Side-chain replacements in a nanobody modeled against RecO

The target is the DNA repair protein RecO from an unclassified Neorhizobium, possibly a single domain of it: LDEHLGEFKLEPIRLRAAKLMERATAVYGVQAMGALLRLLPERDPHPHLFEALDIILDAFDDPSDAGELFVRFELAVLNDLGFGLDLTECAATGGRENLVYVSPKTGRAVSREAGMPYADRMLALPGFLSEGAASAADRDSMAEAFRLTGYFLHRHVYEPRGLTENAARDGFVQAALKALSKDTERQTG

The starting binder is a 121-residue nanobody: QVQLVETGGGSVQAGDSLTLSCAASERISDIYAVGWYRQVPGKEREPVAALIVSRGRTNYADSVEGRFTISRDNAKNTMYLRMSSLKPEDTAVYYCAALYITANHPIFLYWGQGTQVTVSS

In silico complex, binder last:
């Protein structure tokens, strides 16, 4: 975002963030999402991303939910920039079952059977991204998701522009994964 | 496109209860989160309640916590806001919103048209 537009669009975010400033995920998340929004071309409208950000901020009150929303925000940014992933069908077979890999070359999902000979060259496809909202993320699947979106952001967005990745994202990732470890311990006892 | 239609608004007295409904026009299998917002004329829209469906978690504005309950009935494809102990300051137009997520288009936010709630002293 340019300075004037970014300040105007971020004012409600700053008011909500003041209430949430004691959570590392909220602080890092707002910074990381702001950095991504600054990469969007000003001439292309992105109303769905700005509107979605309002809802995402409401969810940042719980760090466990923040991770999933942040990953989906990153996927939306990739999509708006023309680098959307195709996670619904196996690139090799057309099947919709057992999708467990993503090709780093094509950004397309691959089934276990088709991808197993190349598993060491594939990114993991976490289950919550392929099965919809009914599948909740755990720490391991969230870590897989951050690696997936991070890879494509680096390759398609940061590297070609000669930019370095935002350190706030690393902070967010660490805070979100730590929070998911704590939630698992509390539920299991 | 998904259409959301709010119903259940109206005029009530302070201390009364009221339940708002938000019906979706199509089946929403990938709703990630549902929310209720409200707007008083001349002010910005403010959040009231949110439900993260995948985790069953709710979040409420401080001003309504303990008095309002958000919920969803998957069989009826309907979202609800149960409002109790209503106060005159709860007077506003209430909007439902749904954050719809698919694997290939990860974020769509849909809004209803709004329903008026008026609480008299």
């Amino acid at each position: 975002l340019d300075e004037h537009l970014g300040e105007f669009k971020l004012e409600p975010i700053r008011l909500r963030a003041a209430k949430l400033m004691e959570r590392a995920t909220a602080v890092y998340g707002v910074q990381a999402m702001g950095a991504l929004l600054r990469l969007l071309p000003e001439r292309d409208p992105h109303p769905h991303l700005f509107e979605a950000l309002d809802i995402i901020l409401d969810a940042f009150d719980d760090p466990s939910d923040a991770g999933e929303l942040f990953v989906r925000f990153e996927l939306a940014v990739l999509n708006d920039l023309g680098f959307g992933l195709d996670l619904t069908e196996c690139a090799a077979t057309g099947g919709r079952e057992n999708l467990v890999y993503v090709s780093p070359k094509t950004g397309r999902a691959v089934s276990r059977e088709a991808g197993m000979p190349y598993a060491d060259r594939m990114l993991a496809l976490p289950g919550f991204l392929s099965e919809g909202a009914a599948s909740a993320a755990d720490r391991d699947s969230m870590a897989e998701a951050f690696r997936l979106t991070g890879y494509f952001l680096h390759r398609h967005v940061y590297e070609p522009r000669g930019l370095t990745e935002n350190a706030a994202r690393d902070g967010f990732v660490q805070a979100a994964l730590k929070a998911l470890s704590k939630d698992t311990e509390r539920q299991t006892g | 496109q998904v259409q959301l239609v709010e119903t259940g608004g109206g005029s009530v007295q302070a201390g009364d209860s009221l339940t708002l409904s938000c019906a979706a026009s199509e089946r929403i299998s990938d709703i990630y989160a549902v929310g209720w917002y409200r707007q008083v004329p001349g002010k910005e829209r403010e959040p009231v309640a949110a439900l993260i469906v995948s985790r069953g978690r709710t979040n409420y504005a401080d001003s309504v916590e303990g008095r309002f309950t958000i919920s969803r009935d998957n069989a009826k494809n309907t979202m609800y806001l149960r409002m109790s102990s209503l106060k005159p300051e709860d007077t506003a137009v209430y909007y439902c919103a749904a954050l719809y997520i698919t694997a290939n288009h990860p974020i769509f936010l849909y809004w209803g048209q709004g329903t008026q709630v008026t609480v008299s002293s």

The site is a largely helical surface bordered by loops, mixing acidic, hydrophobic and a few basic residues. All structures and effects on binding are computed, and none has been checked by experiment. Numbering runs sequentially along each chain, without an antibody scheme. Replacements are always in the nanobody, and each mutant is built on and compared with the current lead, initially the starting sequence.

The first mutant combines p.Asp30Lys and p.Tyr32Met in CDR1 with p.Ser54Tyr in CDR2. The starting nanobody cannot be placed reliably on RecO, so the original contacts are unknown. The combination is expected to hurt binding. Its placement is also uncertain, leaving no structural explanation.

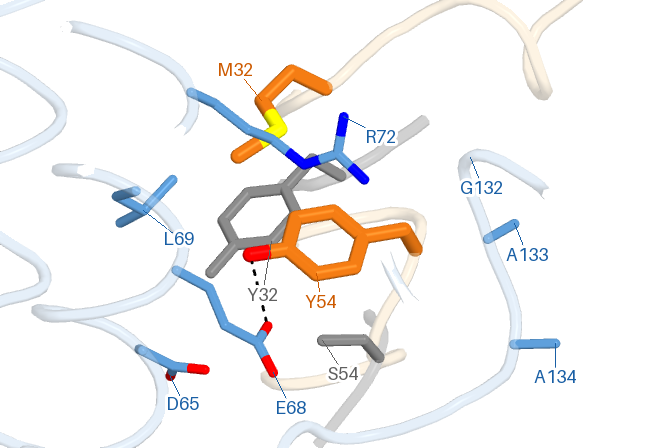
Replacements p.Tyr32Met and p.Ser54Tyr with target Asp65, Glu68, Leu69 and Arg72; close-ups show old side chains in gray, new ones in orange and target residues in blue. Dashes in these pictures mark polar contacts in a single prediction; the text goes by what most predictions agree on, which may be fewer bonds.

In CDR2, p.Arg57Leu exchanges a positive side chain, with no assignable partners, for a hydrophobic one. This is expected to hurt. The binding mode stays unresolved, although losing a positive charge could be unfavorable against an acidic surface.

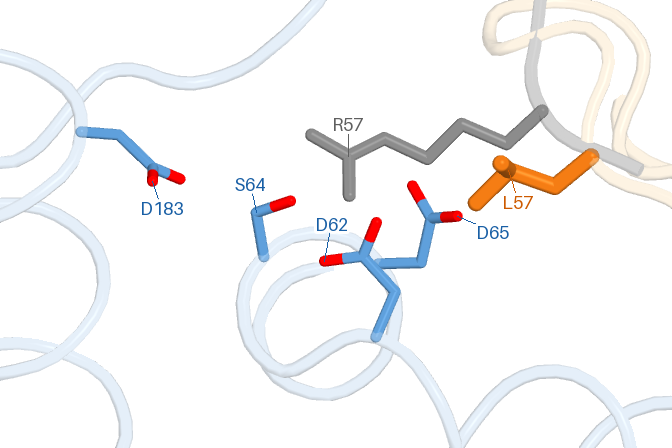
Replacement p.Arg57Leu with target Asp62, Ser64, Asp65 and Asp183.

Next, p.Asp30Asn turns a CDR1 carboxylate, likewise without known partners, into an amide. The change is expected to help, and the mutant becomes the current lead. The nanobody now adopts a defined position, yet Asn30 makes no lasting contact with RecO. The benefit may be indirect, perhaps through reduced charge repulsion.

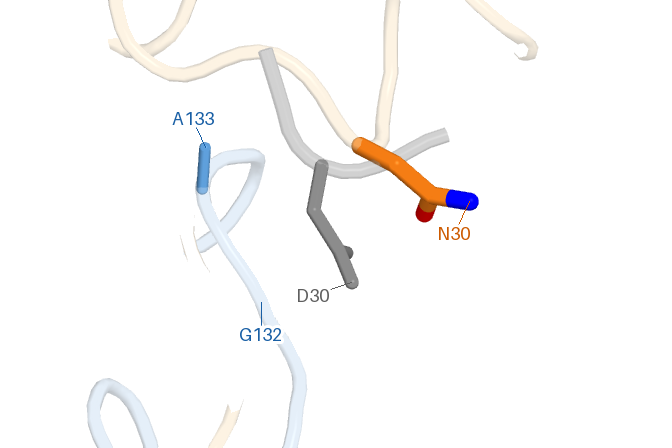
Replacement p.Asp30Asn with target Gly132 and Ala133.

Replacements p.Arg55Trp and p.Arg57Tyr in CDR2 accompany p.Ile101Glu in CDR3. Arg55 forms a salt bridge with target Asp65, rests against Ser64 and Ala136, and hydrogen-bonds to the Ala137 backbone. Arg57 pairs with target Asp62 and Asp65, while Ile101 lies against target Arg72. The set is expected to hurt greatly, and the complex becomes ill defined. Lost charge pairing is a plausible cause, but the individual effects cannot be separated.

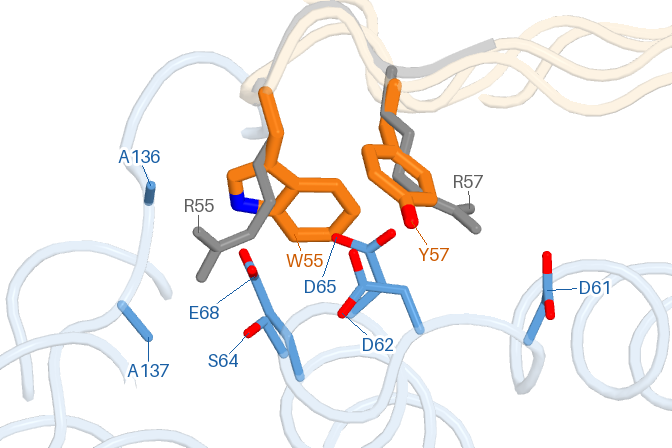
Replacements p.Arg55Trp and p.Arg57Tyr, overlaid on the earlier pose, with target Asp61, Asp62, Asp65 and Glu68.

Another mutant joins p.Ser54Asn to the CDR3 replacements p.Asn104Tyr and p.Leu109Tyr. Ser54 only grazes target Glu68, Ala134 and Ser135, Asn104 hydrogen-bonds to the backbone of target Leu87, and Leu109 sits against target Glu51 and Ile55. Together the changes are expected to hurt. No dependable arrangement emerges; the tyrosines may be too bulky, though neither is tested alone.

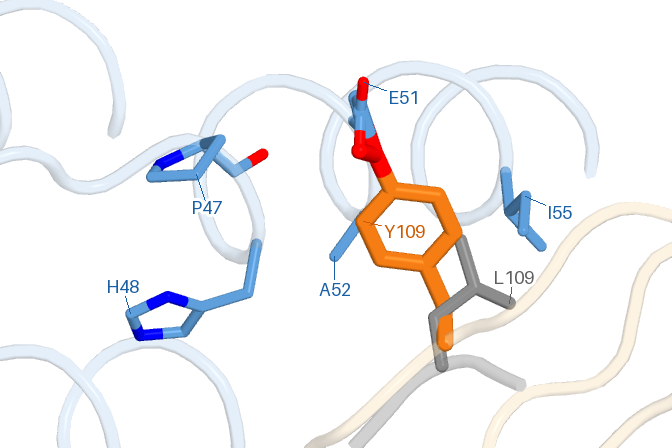
Replacement p.Leu109Tyr with target His48, Glu51, Ala52 and Ile55.

With p.Tyr32Ser, CDR1 gives up a ring that leans on target Glu68 and Leu69. The replacement is expected to hurt, and the nanobody's position becomes doubtful. Serine is probably too short to reach that helix.

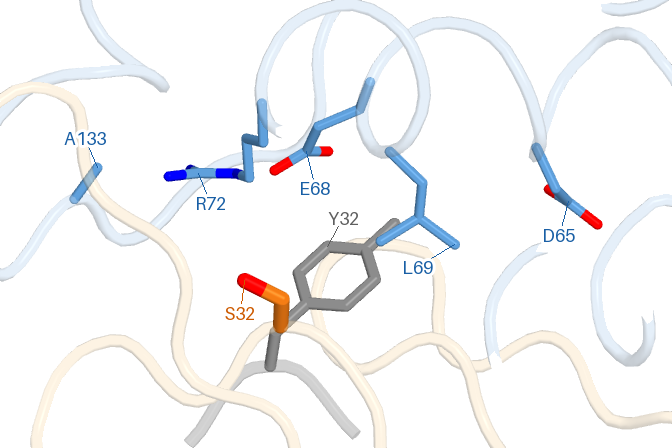
Replacement p.Tyr32Ser with target Asp65, Glu68, Leu69 and Arg72.

The combination of p.Ser29Thr, p.Tyr32His and p.Ser54Phe alters that same ring, CDR1 Ser29, which skims target Ala133, and the lightly engaged Ser54. It is expected to make little difference, and the current lead stays. Thr29 has no persistent partner, His32 contacts and hydrogen-bonds to target Arg72, and Phe54 covers target Glu68 and Leu69. Phenylalanine seems to take over the tyrosine's former role, so gains and losses may cancel.

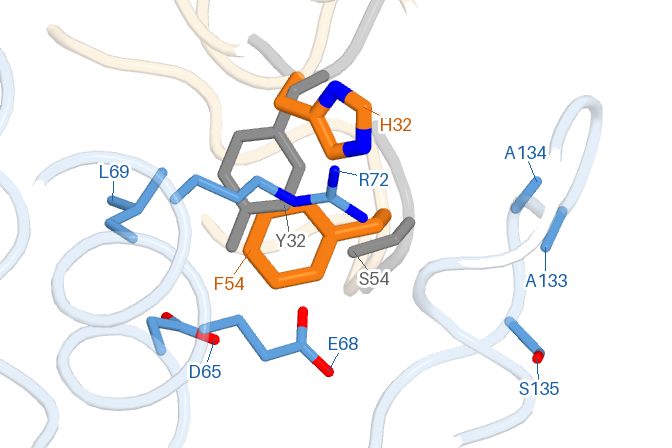
Replacements p.Ser54Phe and p.Tyr32His with target Glu68, Leu69 and Arg72.

On its own, p.Ser54Arg puts a long cation where serine brushes target Glu68, Ala134 and Ser135. This is expected to help and is carried forward. Arg54 forms salt bridges with target Asp65 and Glu68 and lies against Ser135, hydrogen-bonding to its backbone. Nearby, binder Tyr32 gains a hydrogen bond to target Asp65, and binder Arg55 pairs with target Asp62. Arginine's reach and charge probably suit this acidic patch.

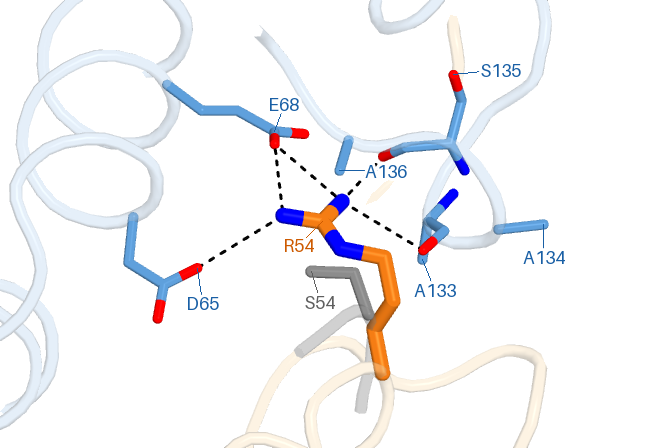
Replacement p.Ser54Arg with target Asp65, Glu68 and Ser135.

In CDR3, p.Asn104Ile removes an amide that hydrogen-bonds to target Asp86, Thr88 and the Leu87 backbone. Binding is expected to stay about the same, and the replacement is not kept. Ile104 retains only the packing against target Thr88. The lost bonds may be worth little because water competes for such polar groups.

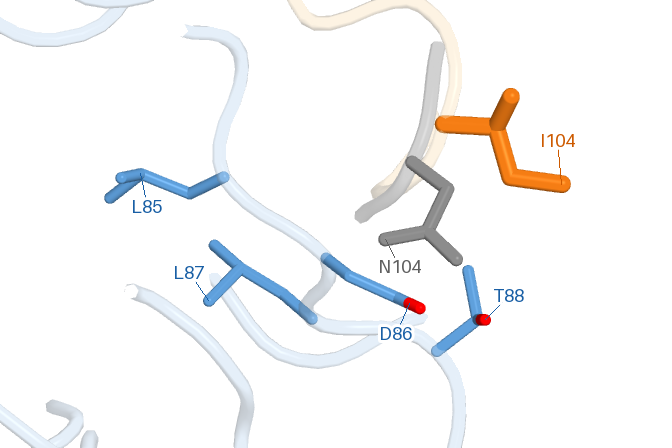
Replacement p.Asn104Ile with target Asp86, Leu87 and Thr88.

Replacements p.Ile101Glu, p.Asn104Met and p.Leu109His change CDR3 residues that meet target Arg72, the Asp86–Thr88 loop and Glu51, respectively. The mutant is expected to hurt binding. Glu101 does form a salt bridge with target Arg72, but the nanobody shifts, Met104 only skims target Asn79, and His109 scarcely reaches target His48 and Glu51. Binder Ile107 also leaves target Phe73. The new charge pair apparently fails to offset the looser fit.

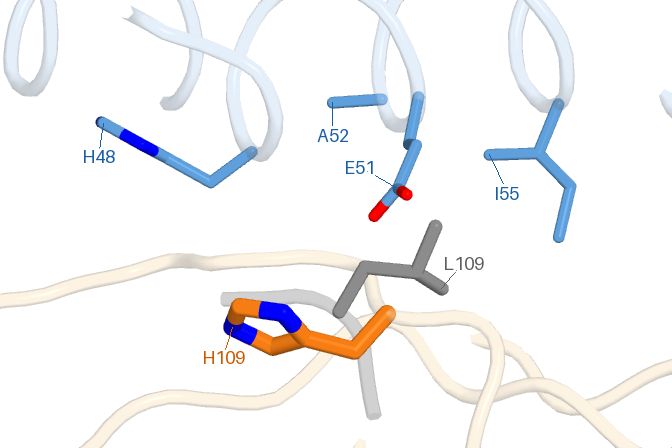
Replacement p.Leu109His with target His48, Glu51, Ala52 and Ile55.

At the beginning of CDR3, p.Leu99Glu introduces a charge where leucine rests on target Ile55. It is expected to hurt severely. The model no longer settles on a binding mode, plausibly because a carboxylate would shed water against a nonpolar surface without compensation.

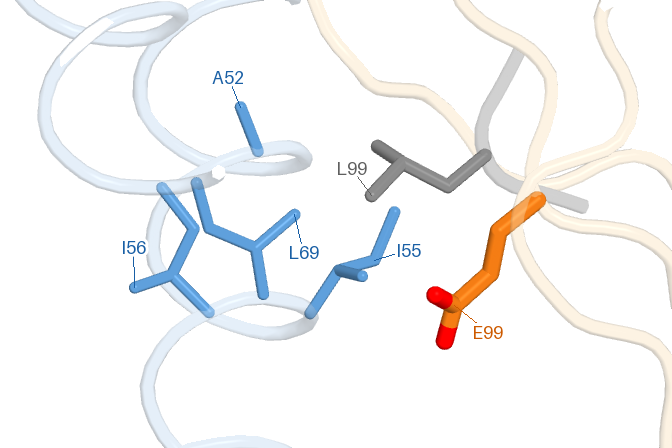
Replacement p.Leu99Glu with target Ala52, Ile55, Ile56 and Leu69.

The CDR3 replacements p.Ile101Tyr, p.Thr102Pro and p.Ile107Thr all surround target Arg72. Both isoleucines press against it, Ile107 also meets target Phe73, and Thr102 makes only glancing contact. This set is expected to hurt and leaves the placement uncertain. Added bulk, a constrained backbone or lost hydrophobic surface could each contribute.

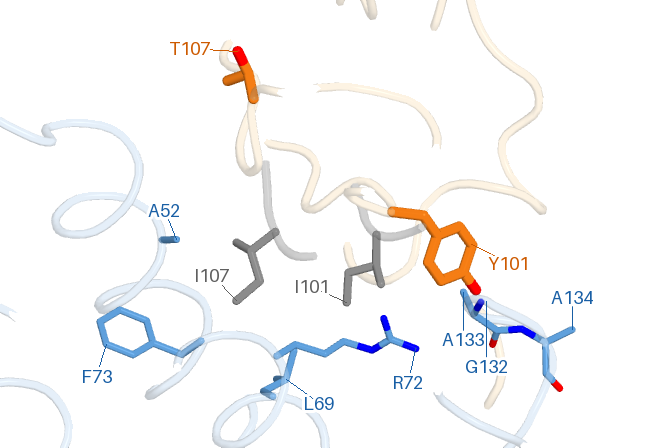
Replacements p.Ile107Thr and p.Ile101Tyr, overlaid on the earlier pose, with target Leu69, Arg72 and Phe73.

In CDR1, p.Ser29Gly removes a side chain that has no regular partner on RecO. The expected effect is neutral, and the current lead is retained. Gly29 is equally detached, consistent with a position outside the interface.

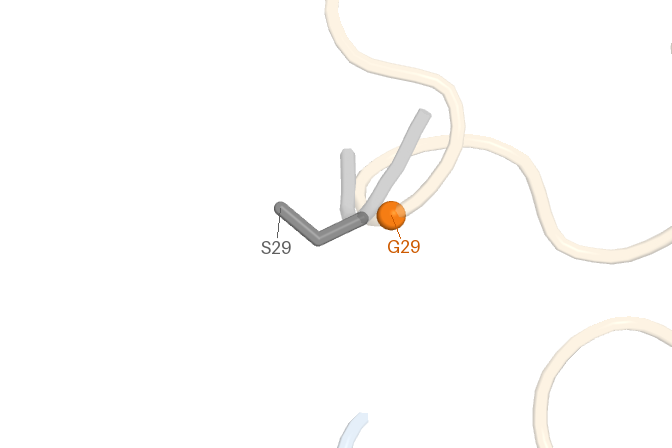
Replacement p.Ser29Gly, with no target residue near enough to be drawn.

With p.Ile101Val, the CDR3 side chain resting on target Arg72 loses a methylene group. This is expected to help greatly, giving a new current lead. Val101 keeps the contact, while binder Tyr32, Tyr37 and Ala50 gain packing against target Glu68, Asp54 and Asp58, respectively. The smaller residue may let the whole binding face sit closer, although its own contacts do not explain the size of the gain.

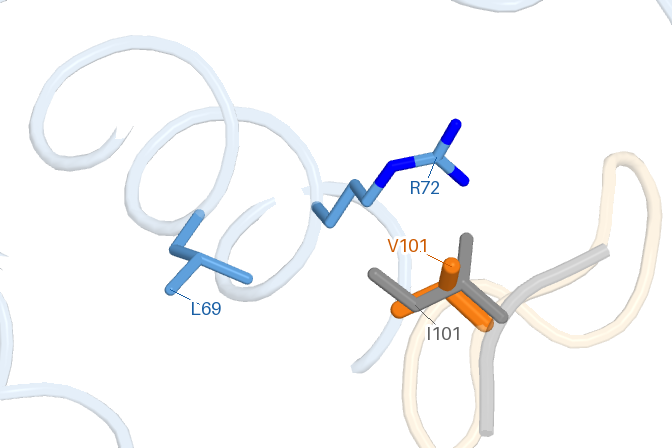
Replacement p.Ile101Val with target Leu69 and Arg72.

Further along CDR3, p.Pro106Ile replaces a ring nestled against target Arg72, Leu75 and Ala76. The change is expected to hurt considerably. Ile106 meets target Ala76 and Asn79 instead, and binder Arg55 loses its salt bridge with target Asp62. Proline probably supplies both a compact fit and a backbone restraint that shapes the loop.

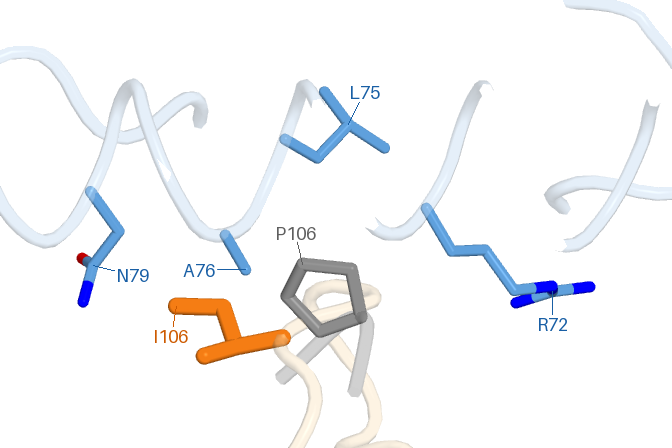
Replacement p.Pro106Ile with target Arg72, Leu75, Ala76 and Asn79.

Replacement p.Leu99Val shortens a side chain that now spans target Ile55 and Leu69. It is expected to hurt markedly. Val99 reaches only Ile55, binder Tyr37 and Ala50 lose their recently gained packing, and binder Arg54 comes close to the like charge of target Arg72. This position appears to need leucine's length as well as its hydrophobicity.

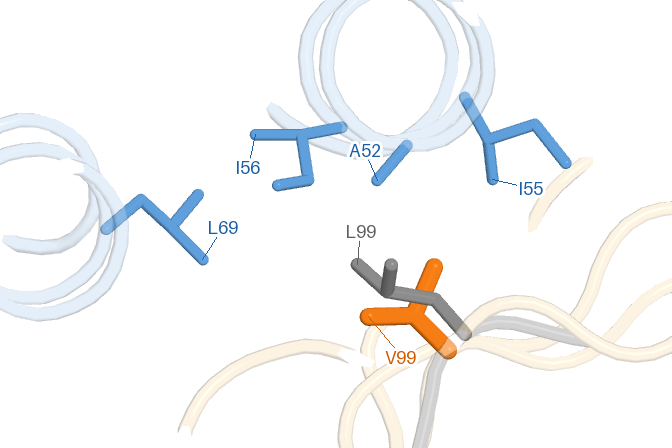
Replacement p.Leu99Val with target Ala52, Ile55, Ile56 and Leu69.

A further mutant carries p.Asn59Tyr in CDR2 with p.Pro106Arg and p.Leu109Thr. Asn59 hydrogen-bonds to the backbone of target Asp58, Pro106 occupies its site beside target Leu75, and Leu109 covers target Glu51 and Ala52. The combination is expected to hurt substantially. Tyr59 lies against target Arg16 and Asp58, but Arg106 merely grazes target Asn79 and Thr109 keeps only faint contact. Poorer CDR3 packing is a likely cause, in keeping with the earlier proline replacement.

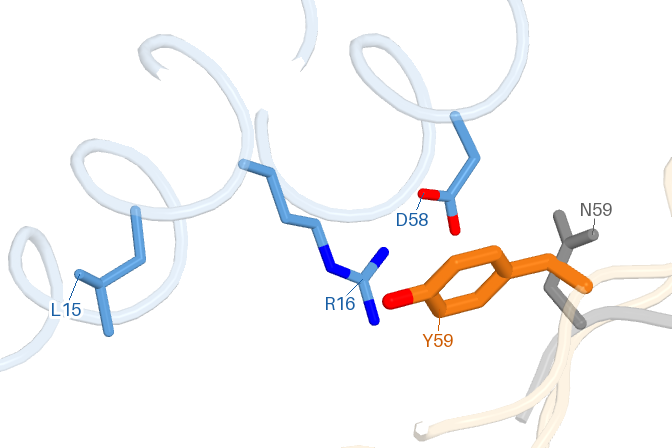
Replacement p.Asn59Tyr with target Leu15, Arg16 and Asp58.

Replacements p.Tyr32Arg, p.Ile52Phe and p.Ile107Leu alter each of the CDRs. Tyr32 hydrogen-bonds to target Asp65 and rests on it, Glu68 and Leu69. Ile52 touches target Ala59, and Ile107 meets target Ile56, Arg72 and Phe73. The set is expected to help and is adopted. Arg32 forms a salt bridge with target Glu68, despite lying near target Arg72. Phe52 spreads across target Ile55, Asp58 and Ala59, and Leu107 keeps target Arg72 and Phe73. Binder Arg54 gains hydrogen bonds to the backbone of target Phe128 and Ala133, while binder Arg55 loses its pairing with target Asp65. Added charge pairing and broader packing may both contribute, but no replacement can be credited individually.

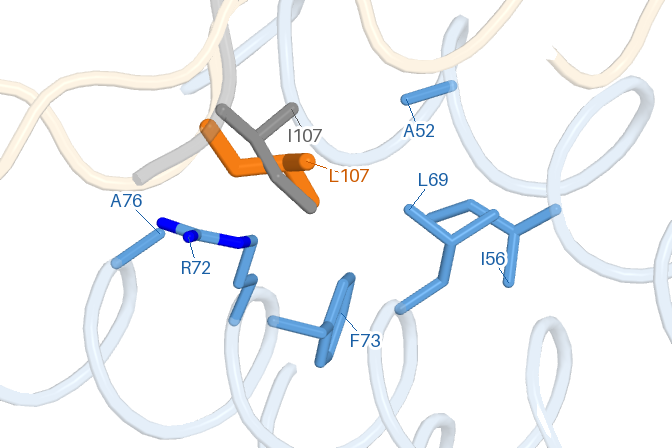
Replacement p.Ile107Leu with target Ile56, Leu69, Arg72 and Phe73.

The best design overall carries p.Asp30Asn, p.Tyr32Arg, p.Ile52Phe, p.Ser54Arg, p.Ile101Val and p.Ile107Leu. It has a well-defined modeled interface and is predicted to bind far better than the starting nanobody. Its sequence is: QVQLVETGGGSVQAGDSLTLSCAASERISNIRAVGWYRQVPGKEREPVAALFVRRGRTNYADSVEGRFTISRDNAKNTMYLRMSSLKPEDTAVYYCAALYVTANHPLFLYWGQGTQVTVSS

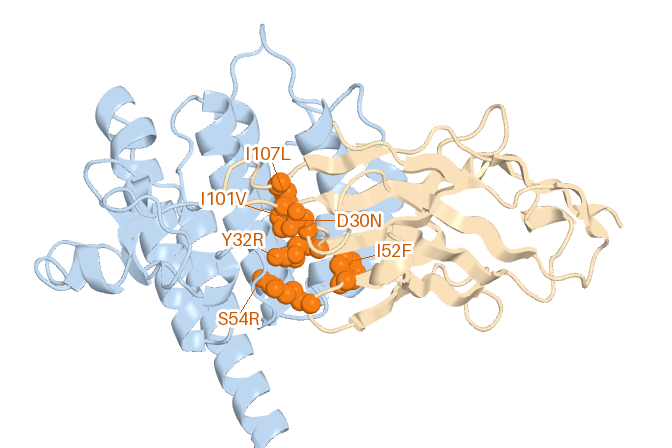
The final complex, with RecO in pale blue, the nanobody in pale orange and side chains that differ from the start as orange spheres.

The predictions favor a binder that brings positive side chains to RecO's acidic patch. Arginines at binder positions 32 and 54 pair with target Glu68, and those at 55 and 57 with target Asp62 and Asp61, respectively. Neutral asparagine is preferred to aspartate at binder position 30. Around the edge, binder Tyr37, Asn59 and Trp111 hydrogen-bond to target Asp54, Asp58 and Glu51, and binder Asp62 pairs with target Lys19, although none of these contacts is tested in isolation.

The neighboring helical surface calls for nonpolar side chains of closely matched size. The favored binder residues are Leu99 against target Leu69, the smaller Val101 against target Arg72, and Pro106 against target Leu75 and Ala76. Binder Phe52, Leu107 and Leu109 extend this packing over target Ile55, Phe73 and Ala52. Binder positions 29 and 104 appear more tolerant. The models argue against charging or shortening binder residue 99, replacing Pro106, shrinking residue 32 to serine, stripping the CDR2 arginines, or gaining a salt bridge at the expense of the surrounding fit.